# Mutating a minibinder against a lumazine-binding domain protein

The binder covered a surface of strands and adjoining loops on a lumazine-binding domain-containing protein from a Gammaproteobacteria bacterium. One binder strand paired with a target strand, and the binder's first helix lay across nearby side chains. All structures were predicted, and all effects on binding were computed from them rather than measured.

Target: MSEIVGLIREVVITGDTKEILVEINKDFAESLVENMEVSINGHVAAIRDINENRFKTDLTAIMLQSEELDSLIYGSEVSINL

Starting binder, the first working design: SISEEIYEIAEDRAKYLMDRYPDFLKDMSEDDLVEKYAELLDSADYDDEAVMEITNSDGNTLIIISYYGDAEDYYERRR

Folding the sequences together gives this model.
Amino acid sequence: MSEIVGLIREVVITGDTKEILVEINKDFAESLVENMEVSINGHVAAIRDINENRFKTDLTAIMLQSEELDSLIYGSEVSINL
Amino acid sequence: SISEEIYEIAEDRAKYLMDRYPDFLKDMSEDDLVEKYAELLDSADYDDEAVMEITNSDGNTLIIISYYGDAEDYYERRR
């Protein structure tokens, strides 16, 4: 039911694992907690961190980890479903 | 020169990365990582995309690809 749209700012790659940093509207961040499982563009991912965006007060950065993420989501808009 | 705002972001990100990937980053101090990350963000701001690669003494590599983008512009367009 809930869809959150965000912009990928970074990808961290370690072996087979990817983490992505996504900036979202901070109003949506209130429903998120660390280690929560979500869907990102149809792939299972876990939230690893939730940080305030230091540039802009209306945005929050979240770190998502998944071994299932494709390399092709760099620099793109993503859809996060709870 | 690299802006103070970029250094503030780099400090927060370096703390996260050191906590999350201590084995990959074991040969770097947090201060060294802050500087490398600030350079990464500054490069991404200038060239739209930047990459850094850190390989530790065990041969394990951490790669960060950073993109310049203003997510607020996306949300404003979608209102």

1. Tyrosine 68 to lysine, tyrosine 75 to phenylalanine and arginine 78 to proline left predicted binding about level, and were not kept. The binder lost a hydrogen bond to the backbone of target Glu23 and a salt bridge to target Glu77, which suggested that neither was essential.

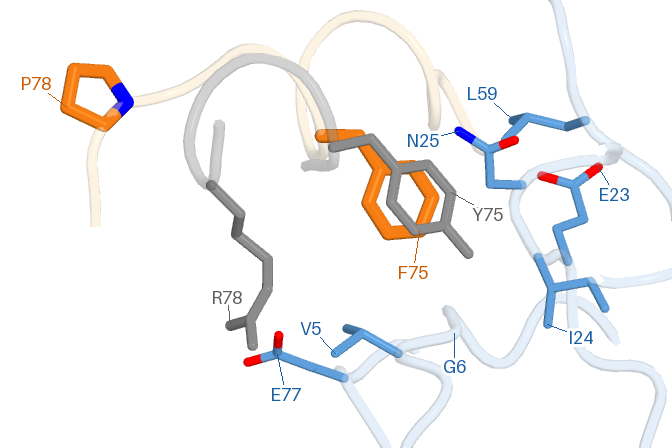
Tyrosine 75 to phenylalanine and arginine 78 to proline near target Glu23, Leu59 and Glu77, with old side chains gray, new ones orange and target residues blue. Throughout, dashed lines are the polar contacts of just the one model drawn; the discussion ignores those that don't recur across predictions.

2. Glutamate 8 to proline, glutamate 72 to asparagine and tyrosine 74 to phenylalanine were computed to be neutral, so the working design stood. Position 72 let go of target Lys56, while the new phenylalanine reached beyond target Leu7 to Val5, Gly6 and Glu77, for no net benefit.

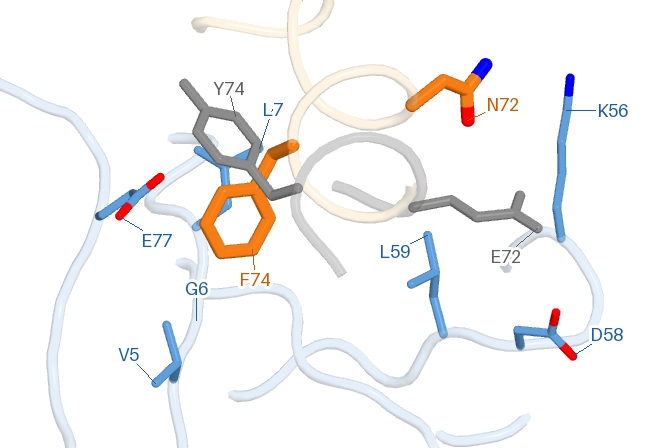
Tyrosine 74 to phenylalanine and glutamate 72 to asparagine, with target Val5, Leu7 and Lys56.

3. Tyrosine 16 to valine with leucine 62 to arginine gave a poorer predicted binder. Valine lost the tyrosine's hydrogen bond to target Glu19 and its contacts with Asp49 and Met63. Arginine only grazed the strand where leucine had covered target Val12 and Thr14, a patch probably better suited to a nonpolar chain.

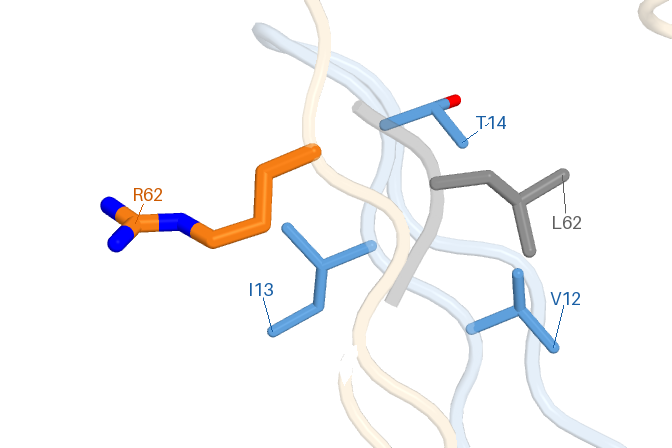
Leucine 62 to arginine beside target Val12, Ile13 and Thr14.

4. With leucine 62 to methionine and tyrosine 67 to isoleucine, the modelled interaction got stronger, and this mutant became the working design. Methionine held on to target Thr14, isoleucine kept the backbone hydrogen bond to target Arg9, and binder Thr61 gained one to target Gly15. Longer strand pairing may have outweighed the side-chain contacts lost.

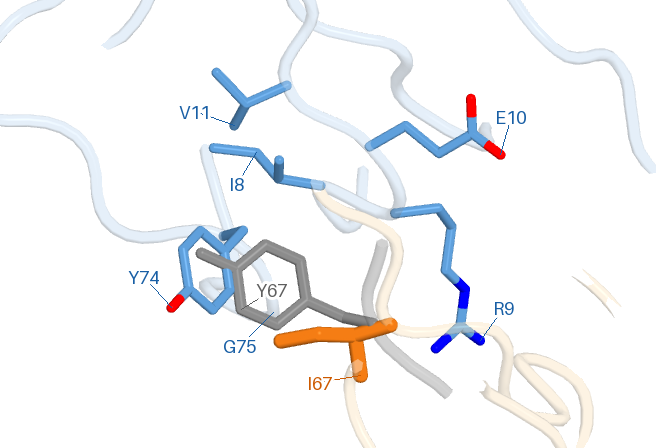
Tyrosine 67 to isoleucine among target Ile8, Arg9, Tyr74 and Gly75.

5. Tyrosine 37 to glutamine and serine 66 to proline were computed to be strongly unfavorable. Both original residues had hydrogen-bonded to target Glu10, and neither replacement did. The binder shifted, and its Asp12 lost a salt bridge with target Arg54.

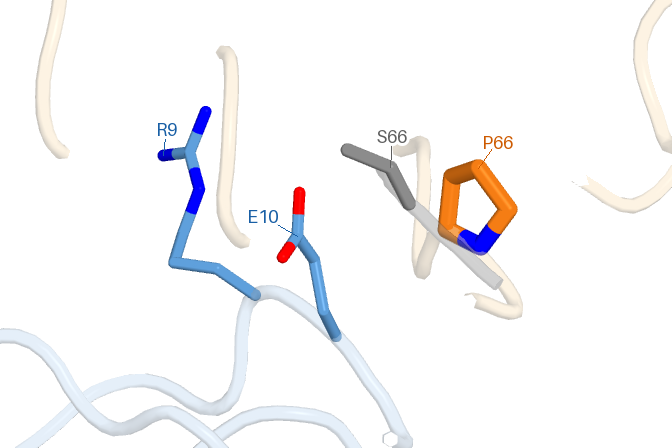
Serine 66 to proline beside target Arg9 and Glu10.

6. Glutamate 5 to methionine, isoleucine 9 to valine and tyrosine 75 to phenylalanine weakened the modelled interaction. Positions 5 and 9 still touched target Phe55, and position 75 still met target Leu59. Binder Arg78 lost its salt bridge to target Glu77, but the contacts offered no clear explanation.

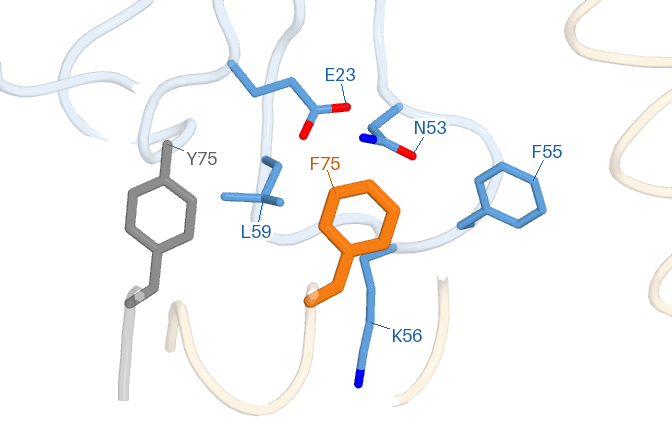
Tyrosine 75 to phenylalanine near target Glu23 and Leu59, with the old binder overlaid on the new pose.

7. Aspartate 19 to lysine, serine 66 to proline and arginine 79 to glutamine made a better predicted binder, the new working design. Aspartate had made no steady contact, whereas in a shifted pose lysine formed a salt bridge with target Asp49 and hydrogen bonds to Asn51 and the Ile50 backbone. That plausibly repaid the loss of serine's bond to target Glu10 and arginine's to target Asp58. Proline 66 alone evidently did not doom a design.

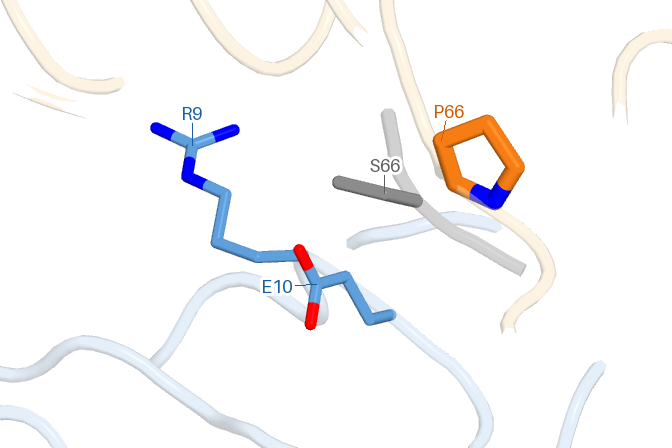
Serine 66 to proline next to target Arg9 and Glu10.

8. Tyrosine 37 to glutamine, isoleucine 63 to threonine and alanine 71 to valine gave a much poorer predicted binder. Threonine preserved the backbone pairing with target Ile13. Glutamine hydrogen-bonded to target Glu10 but lacked the ring's packing against it. Both mutants with this glutamine fared badly, hinting that the ring mattered.

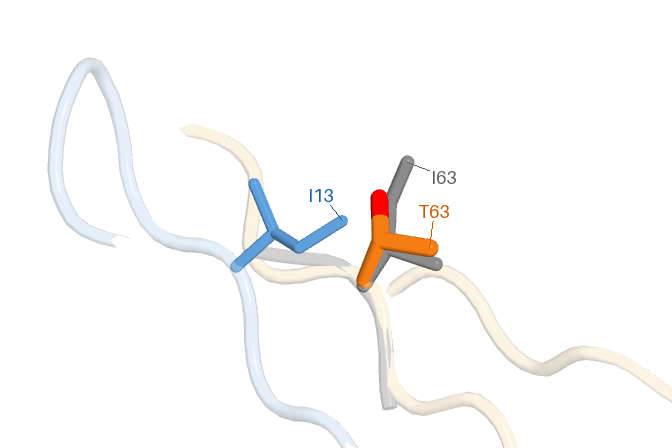
Isoleucine 63 to threonine opposite target Ile13.

9. After isoleucine 63 to leucine, proline 66 to tryptophan and glutamate 72 to methionine, the modelled interaction got far weaker. Leucine added contact with target Ile13, and tryptophan spread over target Arg9, Glu10 and Leu21. Binder Ile67 stopped resting against target Arg9, so the bulky ring may have displaced a useful neighbor.

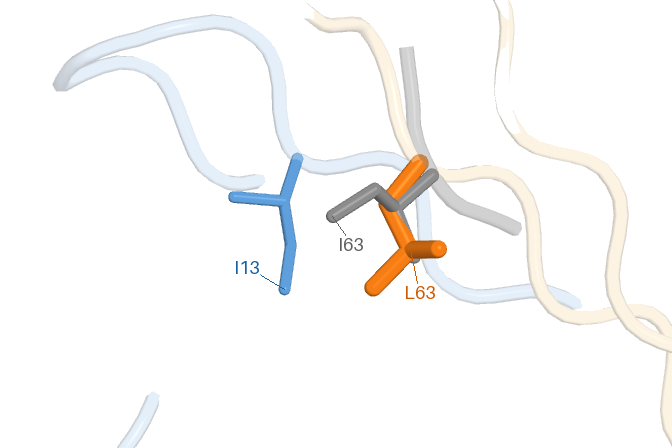
Isoleucine 63 to leucine opposite target Ile13.

10. Isoleucine 9 to phenylalanine and arginine 13 to isoleucine were computed to be highly unfavorable. Arginine had bridged to target Glu10 and lain along Arg9 and Leu21, which the short, uncharged isoleucine could not reproduce. The pose moved, and binder positions 5, 8 and 9 all left target Phe55.

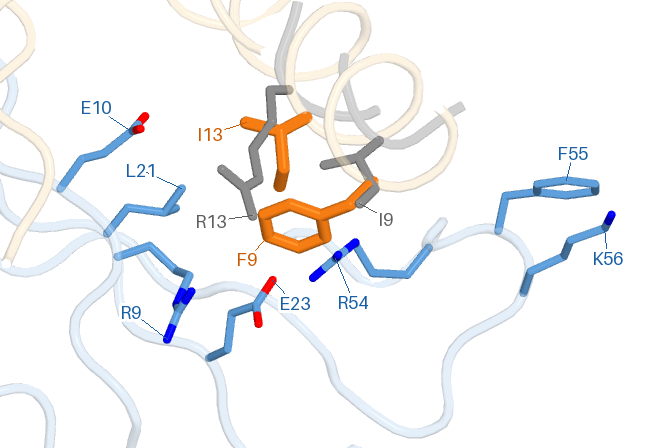
Arginine 13 to isoleucine and isoleucine 9 to phenylalanine, with target Arg9, Glu10, Leu21 and Phe55.

11. Glutamate 8 to methionine, proline 66 to alanine and isoleucine 67 to serine sharply weakened the modelled interaction. Position 8 came off target Phe55 as the binder shifted. The small, polar serine turned to target Tyr74, giving up isoleucine's contacts with target Ile8, Arg9 and Ser76 and its backbone bond to Arg9.

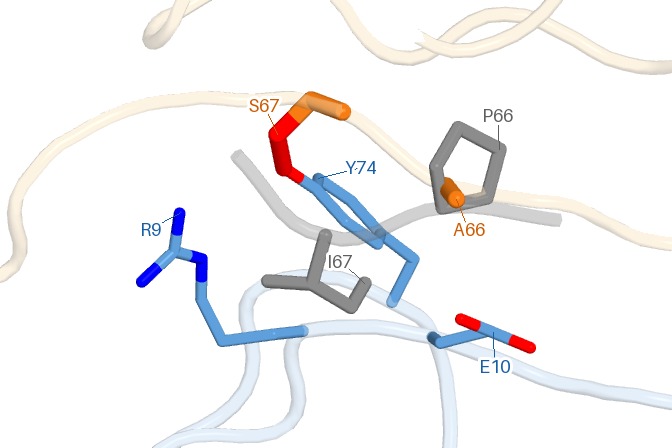
Isoleucine 67 to serine and proline 66 to alanine near target Arg9, Glu10 and Tyr74, with the old binder overlaid on the new pose.

12. Glutamate 8 to arginine with arginine 13 to lysine produced a far poorer predicted binder. The pose changed, and position 8 only brushed target Phe55. Lysine kept the salt bridge to target Glu10 but not the packing against Arg9 and Leu21, suggesting that charge was only part of arginine's contribution.

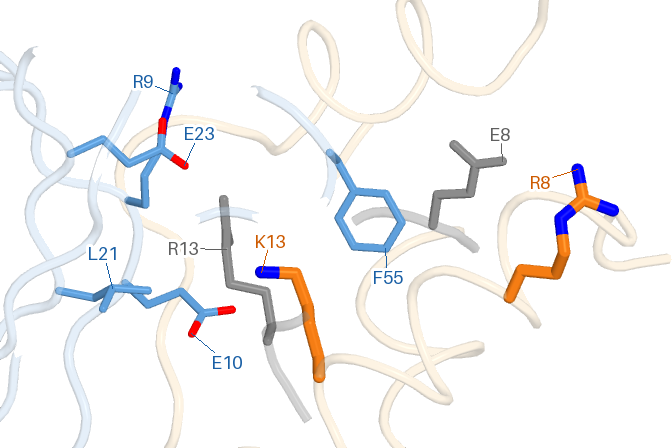
Arginine 13 to lysine and glutamate 8 to arginine, with target Arg9, Glu10, Leu21 and Phe55.

13. Glutamate 4 to lysine, glutamate 5 to arginine and isoleucine 67 to phenylalanine were computed to be very unfavorable. Position 5 lost target Phe55. Phenylalanine kept the backbone bond to target Arg9 but traded packing there for Ile73 and Gly75. The two charge reversals may also have suited the region around target Arg54 and Lys56 poorly.

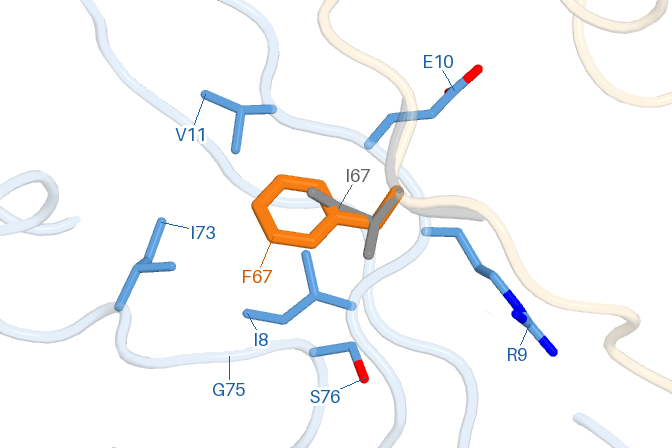
Isoleucine 67 to phenylalanine among target Ile8, Arg9, Ile73, Gly75 and Ser76.

14. Aspartate 31 to glutamate and aspartate 70 to glutamate made little difference to predicted binding and were not adopted. Both preserved charge, and neither position steadily touched the target, although binder Glu11 picked up a salt bridge to target Arg54.

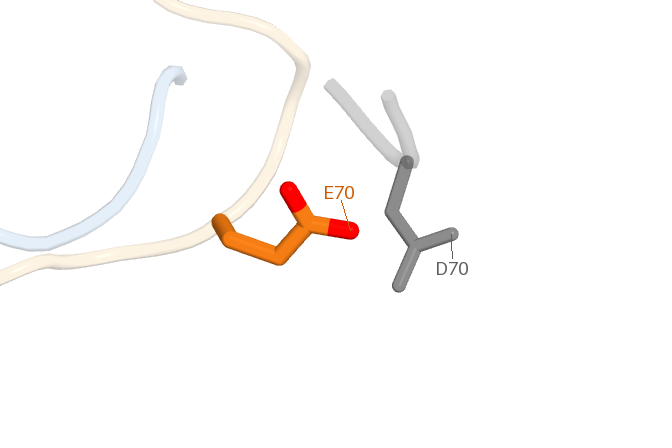
Aspartate 70 to glutamate, with the old binder overlaid on the new pose and no target residue near enough to draw.

15. With arginine 13 to tyrosine and isoleucine 65 to methionine, the modelled interaction got much weaker. Tyrosine abandoned target Glu10 for Arg54 and Phe55, and the binder shifted, taking its Glu5 and Glu8 off that phenylalanine. Methionine touched target Val11, but the backbone bond there was gone.

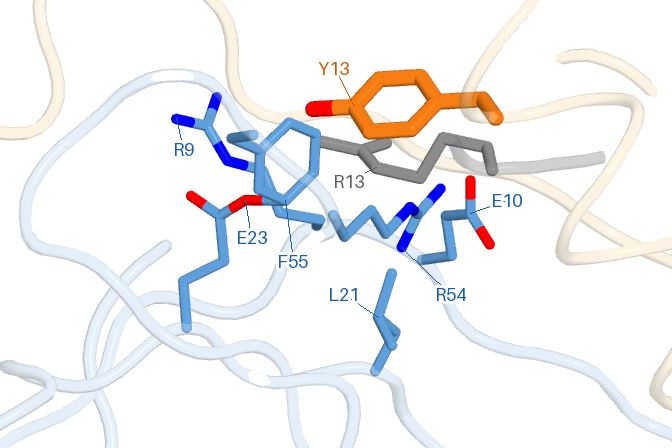
Arginine 13 to tyrosine, with target Glu10, Leu21, Arg54 and Phe55.

16. Glutamate 8 to arginine, tyrosine 16 to alanine and isoleucine 64 to glutamine made a much poorer predicted binder, with no reliable placement on the target. Tyrosine had touched target Asn51 and Ala61 and hydrogen-bonded to Glu52 and Asn53, while isoleucine had covered target Glu10 and Val12. Removing both probably stripped too much support.

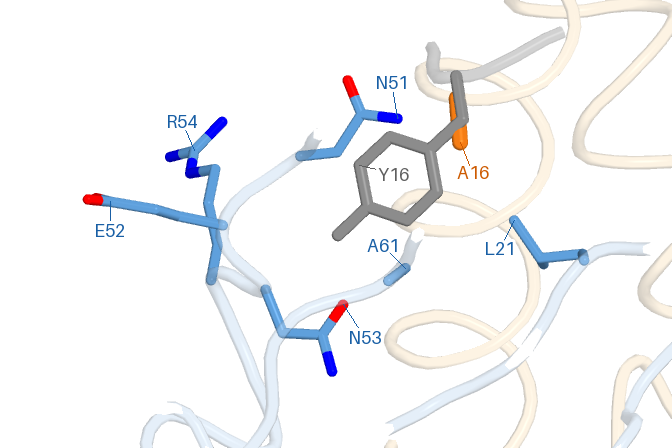
Tyrosine 16 to alanine near target Asn51, Glu52, Asn53 and Ala61, with the mutant overlaid on the earlier pose.

17. Isoleucine 9 to glutamine, arginine 20 to tyrosine and glutamate 72 to alanine were computed to be markedly unfavorable. The polar glutamine lost target Phe55. Tyrosine removed a like-charge pairing with target Arg48, but also sacrificed the salt bridge to target Glu19.

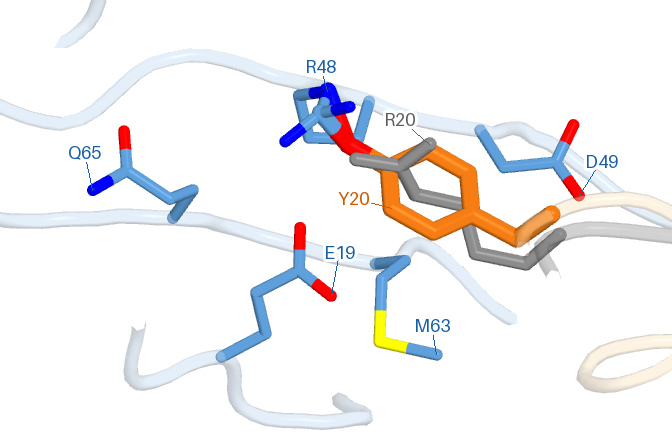
Arginine 20 to tyrosine near target Glu19, Arg48 and Asp49.

18. Tyrosine 21 to leucine, proline 66 to isoleucine and alanine 71 to arginine greatly weakened the modelled interaction. Leucine kept target Thr14 but lost Val12 and, having no hydroxyl, the hydrogen bond to Glu19. Position 66 gained contact with target Glu10, while binder Ile67 slipped off target Ile8 and Arg9.

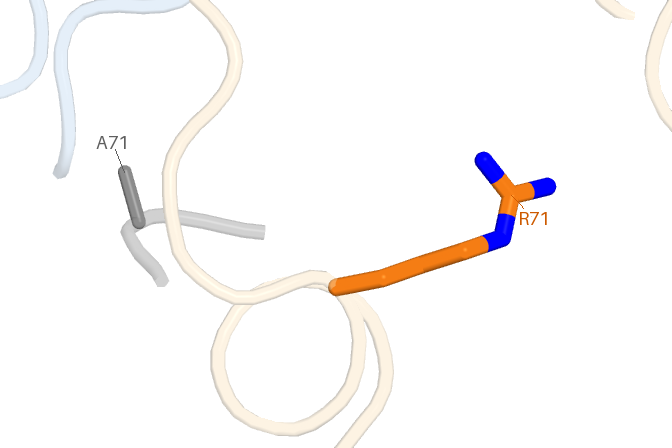
Alanine 71 to arginine, with the old binder overlaid on the new pose and no target residue within drawing range.

19. Aspartate 12 to proline, threonine 61 to isoleucine and alanine 71 to threonine gave a far poorer predicted binder. Aspartate had hydrogen-bonded to the backbone of target Arg54 and Phe55. Proline could not, and may have distorted the helix too. New contacts from position 71 to target Glu23 and Leu59 did not compensate.

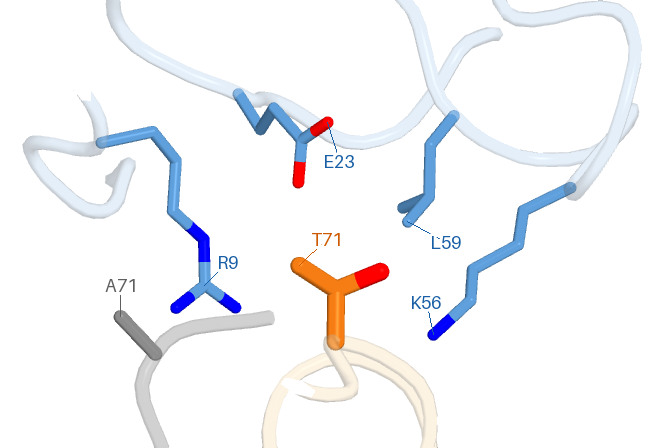
Alanine 71 to threonine near target Glu23 and Leu59, with the old binder overlaid on the new pose.

The best design was mutant 7, a far better predicted binder than the start, with a confidently modelled interface. It carried Met62 and Ile67 from mutant 4, plus Lys19, Pro66 and Gln79.

Final binder: SISEEIYEIAEDRAKYLMKRYPDFLKDMSEDDLVEKYAELLDSADYDDEAVMEITNSDGNTMIIIPIYGDAEDYYERRQ

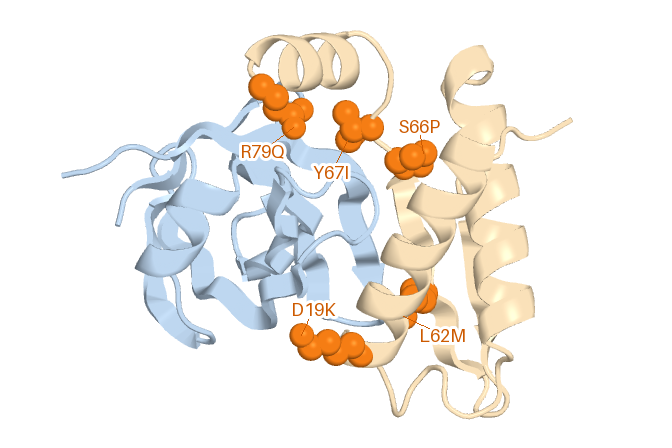
The final complex, with the target pale blue, the binder pale orange and side chains that differ from the start as orange spheres.

Mutations came in groups, so single-position preferences remain inferences. The predictions favored backbone pairing of binder positions 63, 65 and 67 with target Ile13, Val11 and Arg9, supported by nonpolar side chains at binder 62, 64 and 67. Along the first helix they favored Glu5, Glu8 and Ile9 against target Phe55, Asp12 and Tyr16 hydrogen-bonding to the target's 52–55 stretch, and positive charges at 13, 19 and 20 facing target Glu10, Asp49 and Glu19. Binder Tyr21 and Tyr37 each supplied both a ring and a hydrogen bond.

The predictions argued against replacing binder Arg13, even with lysine, shrinking those tyrosines, placing bulk at 66 or proline at 12, and putting arginine at 5, 8 or 62. Extra contacts from the binder's last helix brought no evident gain.